Side-chain changes in an antibody Fv against a RimI-like acetylase

The target is a bacterial enzyme resembling RimI, the acetylase of ribosomal protein S18.

Target sequence: METLRELLIEDYEQCMELWGNTEGMALSDADSKESIYRYLVRNPGMSFVATEGDRVIGTILCGHDGRRGYIYHVAVDTAYRGRAIGQKLAKAGLDKLREEGIAKCHIMVIEENEIGNYFWAKSGWSRRDGILLYSSNT

Starting Fv: VH: QVQLVQSGAEVKKPGASVKVSCKASGYTFTNHLMHWVRQAPGQGLEWMGRIIPFGGLTKYAPRLQDRVTMTRDTSTSTVYMELSSLRSEDTAVYYCARFNRNSGLKPYWGQGTTVTVSS VL: DVVMTQSPLSLPVTLGQPASISCKSSQSLQSSGGVNFLNWFQQRPGQSPRRLIYEASNLDSGVPDRFSGSGSGTDFTLKISRVEAEDVGVYYCMQDYEYPFTFGQGTRLEIK

The two are predicted to dock like this:
């Protein structure tokens, strides 16, 4: 039976294995060990792993900018799907955002990611239409 | 289309080192794990280790971990396997393989690199 | 390390007849979610290995449906319903439940 606990930098290798083993997971320089450590320090106690024994079988990165929450890298090992692990991870993240006084959380999902889009809709999240995401390098 | 192209055959003396390359194409190099598997003449397959190309994170078979080093170069989409302190029993065909743990994503294998260790 | 034991190690088969290969692991390969971390590979003479089956029973894309896998926990079976000439080669089971990943010894299939 899985246990949820705080994601710690010591989990990095297992998280990377799960993310690298997940079809459609986009990794960038924001996912280096240094960048993840910086993210965790800035957002203490807000990111979680699901574990079975010592094995990481699910992840969520969660944080906020003082206005809105953001969730990244919700991943569940395919051998452990069908147990609502992703939903439990998302709930844990939302509970932490609420404790921080953040009333709304966003997630960005690739349009063609049918599994991800189904998961969020089934989990009760509302799709926002009419908004474009623009990016620029700094 | 996914391709893994390995460096050519090597002949080495005992005590030397060998470094085999595996160049990947046809997919996003940093999104998949790369494994190394070897096969001694007339023998079965032996998993040697894997590397996560994004961060260069490695895991090795315990019987080889003090002699094997796996690295990658993301700019050339190439992984490397180096085996040191070669012995005659290291004579084998060495394969790189892209596969993900417990996944329906089709694995792809390099063509194999023959390493011969003889005195 | 998880020890994978195949039987038989040599399997002569008459063309067009069925073939069956057993694989046993020294510990359960089944997750709490019921998924078995067991793969079957084929290696034709002079070629790199090719996966046939993942998760004990799922056929990889492009693999003929005369191949099938079954079993769970520690006992697994690969079956070929009608052996064809192109099926000659060595068959390996492999566990990816825990590191180090380990293979069975191989089963050499030949047409008699």
């Amino acid at each position: 039976m899985e246990t949820l606990r705080e994601l710690l930098i010591e989990d990095y290798e297992q998280c990377m294995e799960l993310w690298g083993n997940t079809e459609g997971m986009a990794l960038s320089d924001a996912d280096s060990k240094e960048s993840i450590y910086r993210y965790l320090v800035r957002n203490p106690g807000m990111s979680f792993v699901a574990t079975e024994g010592d094995r990481v079988i699910g992840t969520i990165l969660c944080g906020h900018d003082g206005r809105r929450g953001y969730i990244y890298h919700v991943a569940v090992d395919t051998a452990y799907r069908g147990r609502a692990i992703g939903q439990k991870l998302a709930k844990a993240g939302l509970d932490k955002l609420r404790e921080e006084g953040i009333a709304k959380c966003h997630i960005m999902v690739i349009e063609e990611n049918e599994i991800g889009n189904y998961f969020w809709a089934k989990s009760g999240w509302s799709r926002r239409d009419g908004i474009l995401l623009y990016s620029s390098n700094t | 289309q996914v391709q893994l192209v390995q460096s050519g055959a090597e002949v080495k003396k005992p005590g030397a080192s060998v470094k085999v390359s595996c160049k990947a194409s046809g997919y996003t190099f940093t999104n998949h794990l790369m494994h190394w598997v070897r096969q001694a003449p007339g023998q079965g397959l032996e998993w040697m280790g894997r590397i996560i190309p994004f961060g260069g994170l490695t895991k090795y078979a315990p019987r080889l971990q003090d002699r094997v080093t796996m690295t990658r170069d993301t700019s050339t989409s190439t992984v490397y396997m180096e085996l040191s302190s070669l012995r005659s029993e290291d004579t084998a065909v060495y394969y790189c393989a892209r596969f993900n743990r417990n996944s329906g994503l089709k694995p792809y294998w390099g063509q194999g690199t023959t390493v011969t260790v003889s005195s | 390390d998880v020890v994978m034991t195949q039987s038989p190690l040599s399997l002569p088969v008459t063309l067009g007849q069925p073939a069956s290969i057993s694989c046993k692991s020294s510990q359960s390969l089944q997750s709490s979610g019921g998924v078995n971390f067991l793969n079957w590979f084929q290696q034709r003479p002079g070629q790199s290995p090719r996966r046939l089956i993942y998760e004990a029973s799922n056929l990889d894309s492009g693999v003929p449906d005369r191949f099938s896998g079954s079993g769970s926990g520690t006992d697994f079976t690969l079956k070929i319903s009608r052996v064809e000439a192109e099926d000659v080669g060595v068959y390996y089971c492999m566990q990816d439940y825990e590191y180090p990943f380990t293979f069975g010894q191989g089963t050499r299939l030949e047409i008699k």

The site combines a target helix spanning Y12 to N21, the loop after it, strand residues E52 and R55, and a second loop spanning T78 to R83. VH mainly covers the helix and first loop, while VL faces the strands and second loop. Binder residues are marked VH or VL and numbered sequentially along each chain. Nothing here is measured in a laboratory: every structure and outcome is a computed prediction.

Problem. Were the binder to carry VL S32Y, how would it fare relative to the starting design?

Solution. Likely worse. In CDR-L1, the serine hydrogen-bonds to target E52 and R83. Tyrosine gives up those bonds to lie against target Y80 and R83, and VL S31 loses its packing with that same Y80. A salt bridge appears between VH R101 and target D77, but apparently does not compensate. Serine stays.

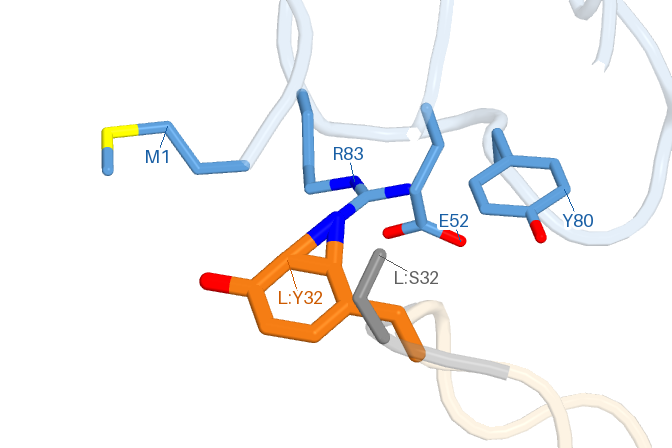
VL S32Y near target E52, Y80 and R83, with the old side chain gray, the new one orange and target residues blue. Throughout, dashed lines are the polar contacts of just the one model drawn; the discussion ignores those that don't recur across predictions.

Problem. Would VH I52K disrupt binding to the target?

Solution. Yes, predicted binding is severely disrupted. This CDR-H2 isoleucine rests against target M16 and E17, whereas the lysine variant cannot be placed reliably. Although a glutamate is nearby, the position probably leaves little room for a long, charged side chain.

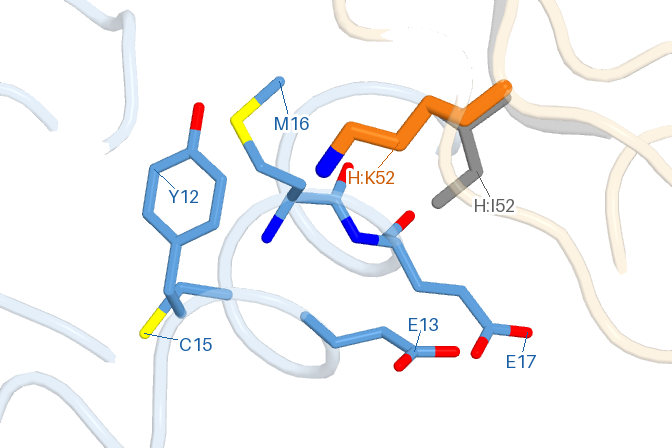
VH I52K laid onto the earlier design's pose, with target E13, M16 and E17.

Problem. Good or bad for binding: VH N31F?

Solution. Bad, by prediction. The CDR-H1 asparagine only grazes target G20, M25 and L27, while phenylalanine settles against target A26. That added packing does not explain the decline, though a small polar residue may suit this loop better.

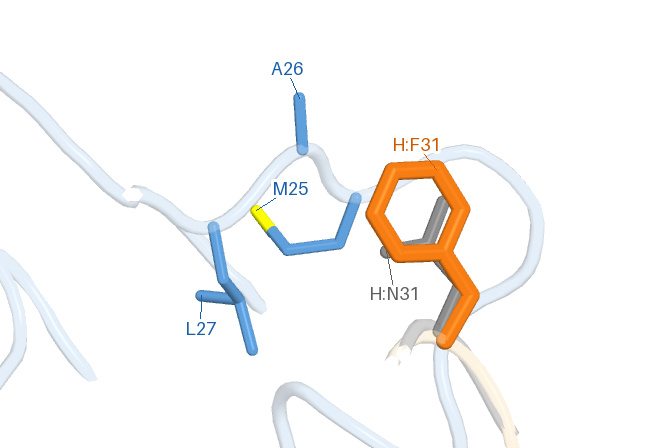
VH N31F beside target M25, A26 and L27.

Problem. Does VH R101T make the binder–target association less stable?

Solution. Yes, it is expected to be less stable. In CDR-H3, threonine keeps the backbone hydrogen bond to target N21 and removes a positive charge near target R55, which might seem helpful. However, VH L105 loses contact with target E23, suggesting that arginine helps hold the loop in place.

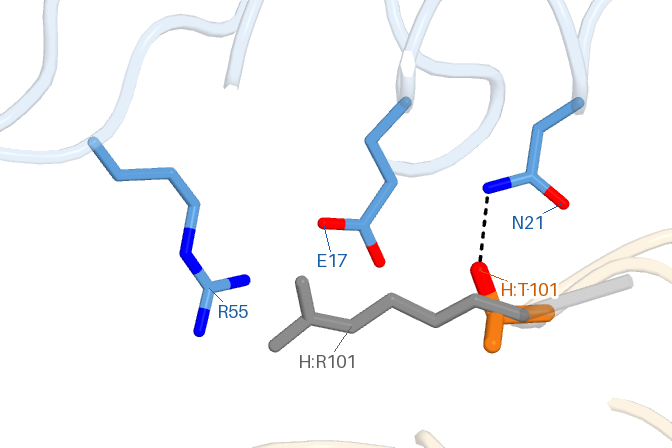
VH R101T with target E17, N21 and R55.

Problem. Where does the VL Y97M variant land relative to the best design so far?

Solution. On par, as computed. This CDR-L3 residue hydrogen-bonds to target R55 through its backbone, which methionine also does, so the ring seems dispensable. The contact between VH L105 and target E23 disappears here too, so its loss alone is unlikely to explain the previous result. Tyrosine is retained.

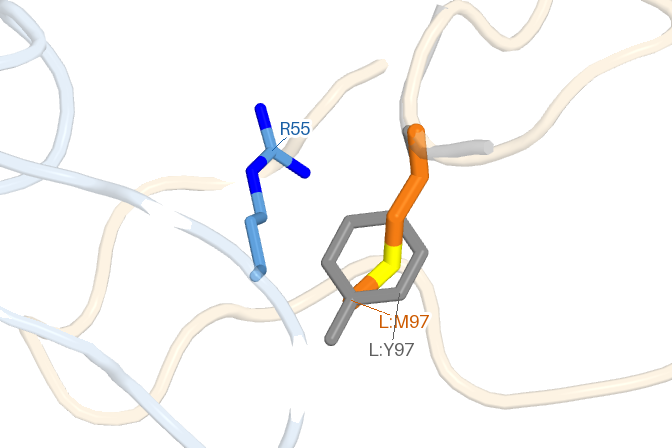
VL Y97M next to target R55.

Problem. With VH F54H, how would the binder fare against the best design so far?

Solution. Likely far worse. The CDR-H2 phenylalanine nestles among target M16, L27, S28 and D31, where helix and loop lie together. With histidine, no dependable bound arrangement emerges. A smaller, more polar ring presumably fills this partly hydrophobic surface poorly.

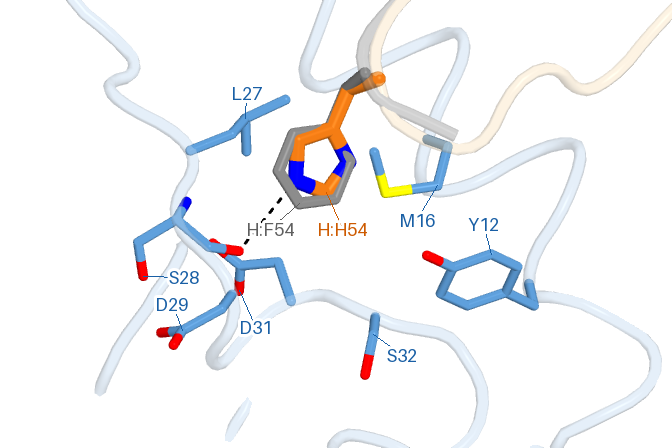
VH F54H among target M16, L27, S28 and D31.

Problem. Would VH R101G disrupt binding?

Solution. Yes, the predicted loss is large. Arginine's backbone bonds to target N21, but the glycine complex is too uncertain for its contacts to be read. Since threonine costs less, removing the side chain entirely may leave CDR-H3 too flexible.

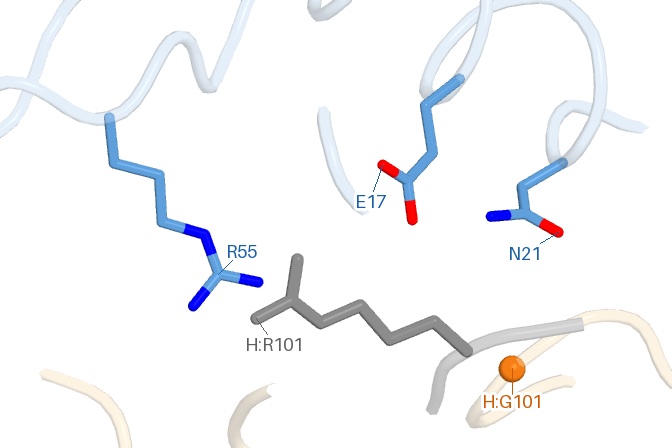
VH R101G near target E17, N21 and R55.

Problem. Is VH G55A good or bad for binding?

Solution. Good, according to the prediction. This CDR-H2 glycine has no consistent partner on the target. Alanine brushes target Y12, and later models of the same design show it against target M16. Its methyl group may extend the hydrophobic patch while steadying the loop. This variant becomes the best design so far.

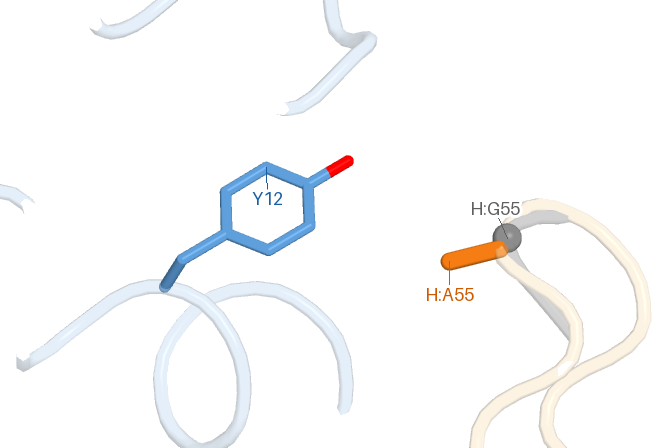
VH G55A beside target Y12.

Problem. Does adding VL F37H make the association less stable?

Solution. No, modelled stability is about the same. The CDR-L1 phenylalanine leans on target A79, whereas histidine only skims target R55 and A79. The ring's packing therefore seems to contribute little. The change is not carried forward.

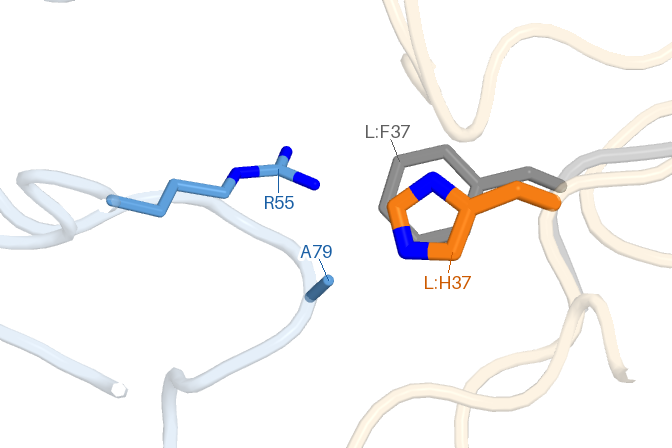
VL F37H with target R55 and A79.

Problem. Where does VH N102T land relative to the best design so far?

Solution. Level with it in the prediction. Both residues make the same backbone hydrogen bond from CDR-H3 to target T78, which plausibly explains why either small polar side chain serves. Asparagine stays.

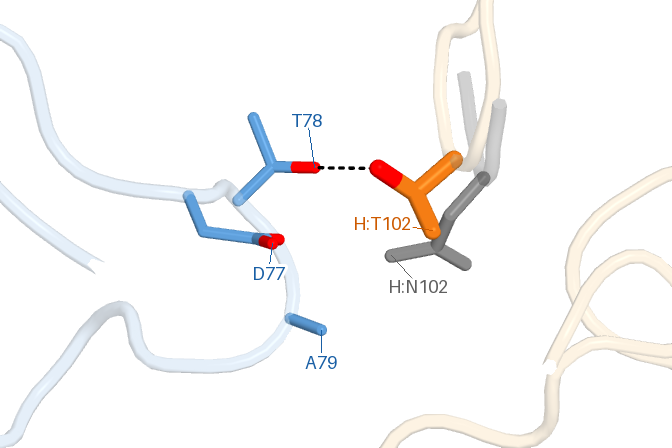
VH N102T alongside target D77, T78 and A79.

Problem. Were the binder to carry VH L33Y, how would it compare with the best design so far?

Solution. Likely worse. The CDR-H1 leucine sits over target G20 on the helix. Tyrosine keeps that contact, reaches target E17 and bonds to its backbone, while VH N100 gains a hydrogen bond to target N21. Yet VH N31 loses a bond it now makes to the backbone of target L27. The bulkier ring may shift CDR-H1, costing more than the new bonds return. Leucine is kept.

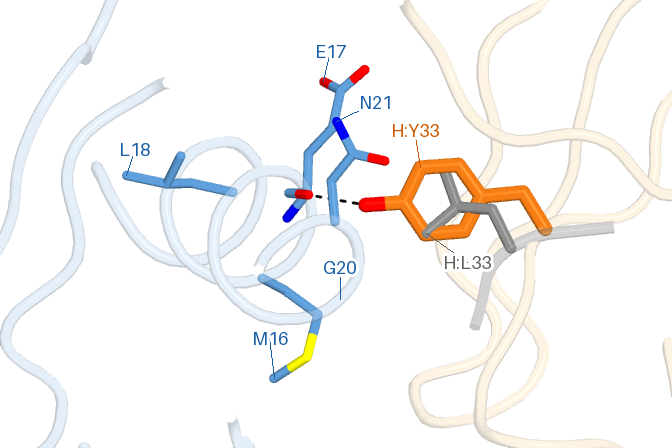
VH L33Y facing target E17, G20 and N21.

Problem. Would VL S37 in place of phenylalanine, the change F37S, disrupt binding?

Solution. No, it is predicted to enhance binding. The ring's contact with target A79 goes, and serine makes no lasting contact of its own, so the contacts do not explain the gain. With histidine neutral here, removing a ring altogether may let neighbouring loops settle. VL F37S joins VH G55A in the best design so far.

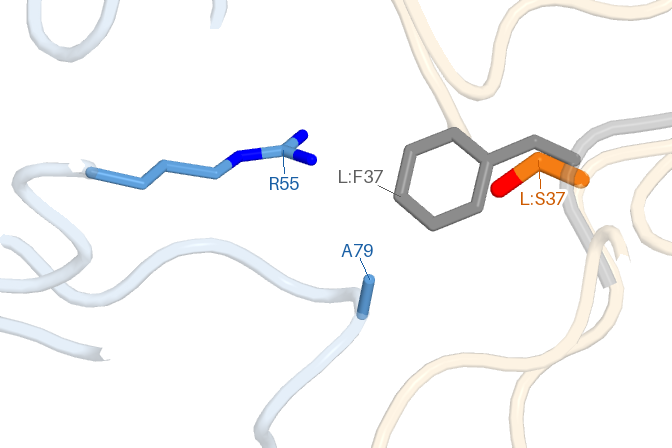
VL F37S near target R55 and A79.

Problem. Good or bad for binding: VH A55P?

Solution. Bad, as modelled. Alanine contacts target M16, and proline reaches both that residue and target Y12. However, neighbouring VH F54 trades target L27 for target D29. Proline's constrained backbone probably reshapes CDR-H2 and draws the aromatic ring away from a hydrophobic partner. Alanine remains.

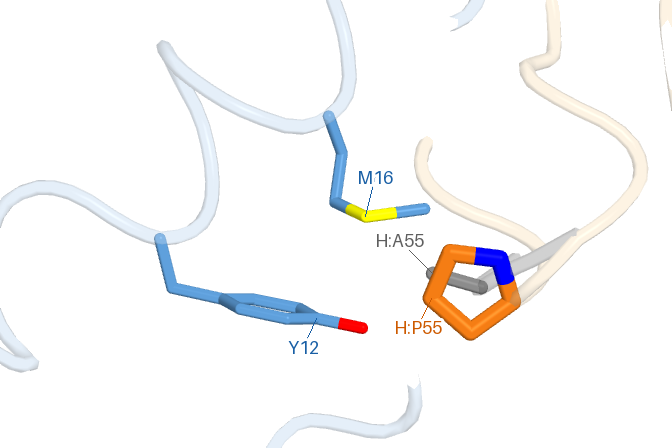
VH A55P with target Y12 and M16.

Problem. Does VH I52L make the association less stable?

Solution. Yes, predicted stability falls sharply. Isoleucine meets both target M16 and E17, but leucine keeps only the methionine. VH L33 also parts from target G20, and VH A55 from target M16. The two side chains differ only in branching, so this result, together with lysine's, suggests that exact shape matters for seating VH on the helix.

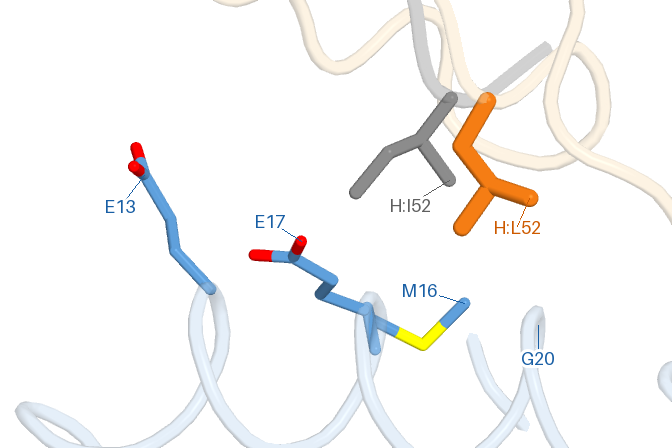
VH I52L beside target M16, E17 and G20.

The best design overall carries VH G55A and VL F37S. It ranks far above the start, and its interface is predicted with confidence.

Final Fv: VH: QVQLVQSGAEVKKPGASVKVSCKASGYTFTNHLMHWVRQAPGQGLEWMGRIIPFAGLTKYAPRLQDRVTMTRDTSTSTVYMELSSLRSEDTAVYYCARFNRNSGLKPYWGQGTTVTVSS VL: DVVMTQSPLSLPVTLGQPASISCKSSQSLQSSGGVNSLNWFQQRPGQSPRRLIYEASNLDSGVPDRFSGSGSGTDFTLKISRVEAEDVGVYYCMQDYEYPFTFGQGTRLEIK

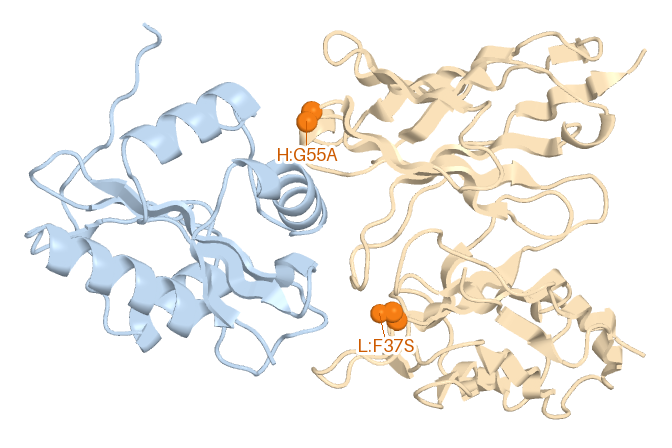
The whole final complex, with the target pale blue, the binder pale orange and side chains that differ from the start as orange spheres.

The predictions favor a closely fitted hydrophobic CDR-H2 around target M16: β-branched VH I52, aromatic VH F54 and small VH A55. Beside it, they prefer compact VH L33 over target G20 and polar VH N31 at the backbone of target L27. They also favor VH R101, which in the final model joins VH R50 in forming salt bridges with target E17.

On VL, they favor small polar side chains, with VL S32 bonding to target E52 and R83 and VL S37 staying clear of the target. VL Y97 and VH N102 bond through their backbones and tolerate the replacements tried. The changes to avoid are added charge or altered branching at VH 52, a polar ring at VH 54, proline at VH 55, shortening at VH 101, and bulky aromatics at VH 31, VH 33 or VL 32, even when they add contacts.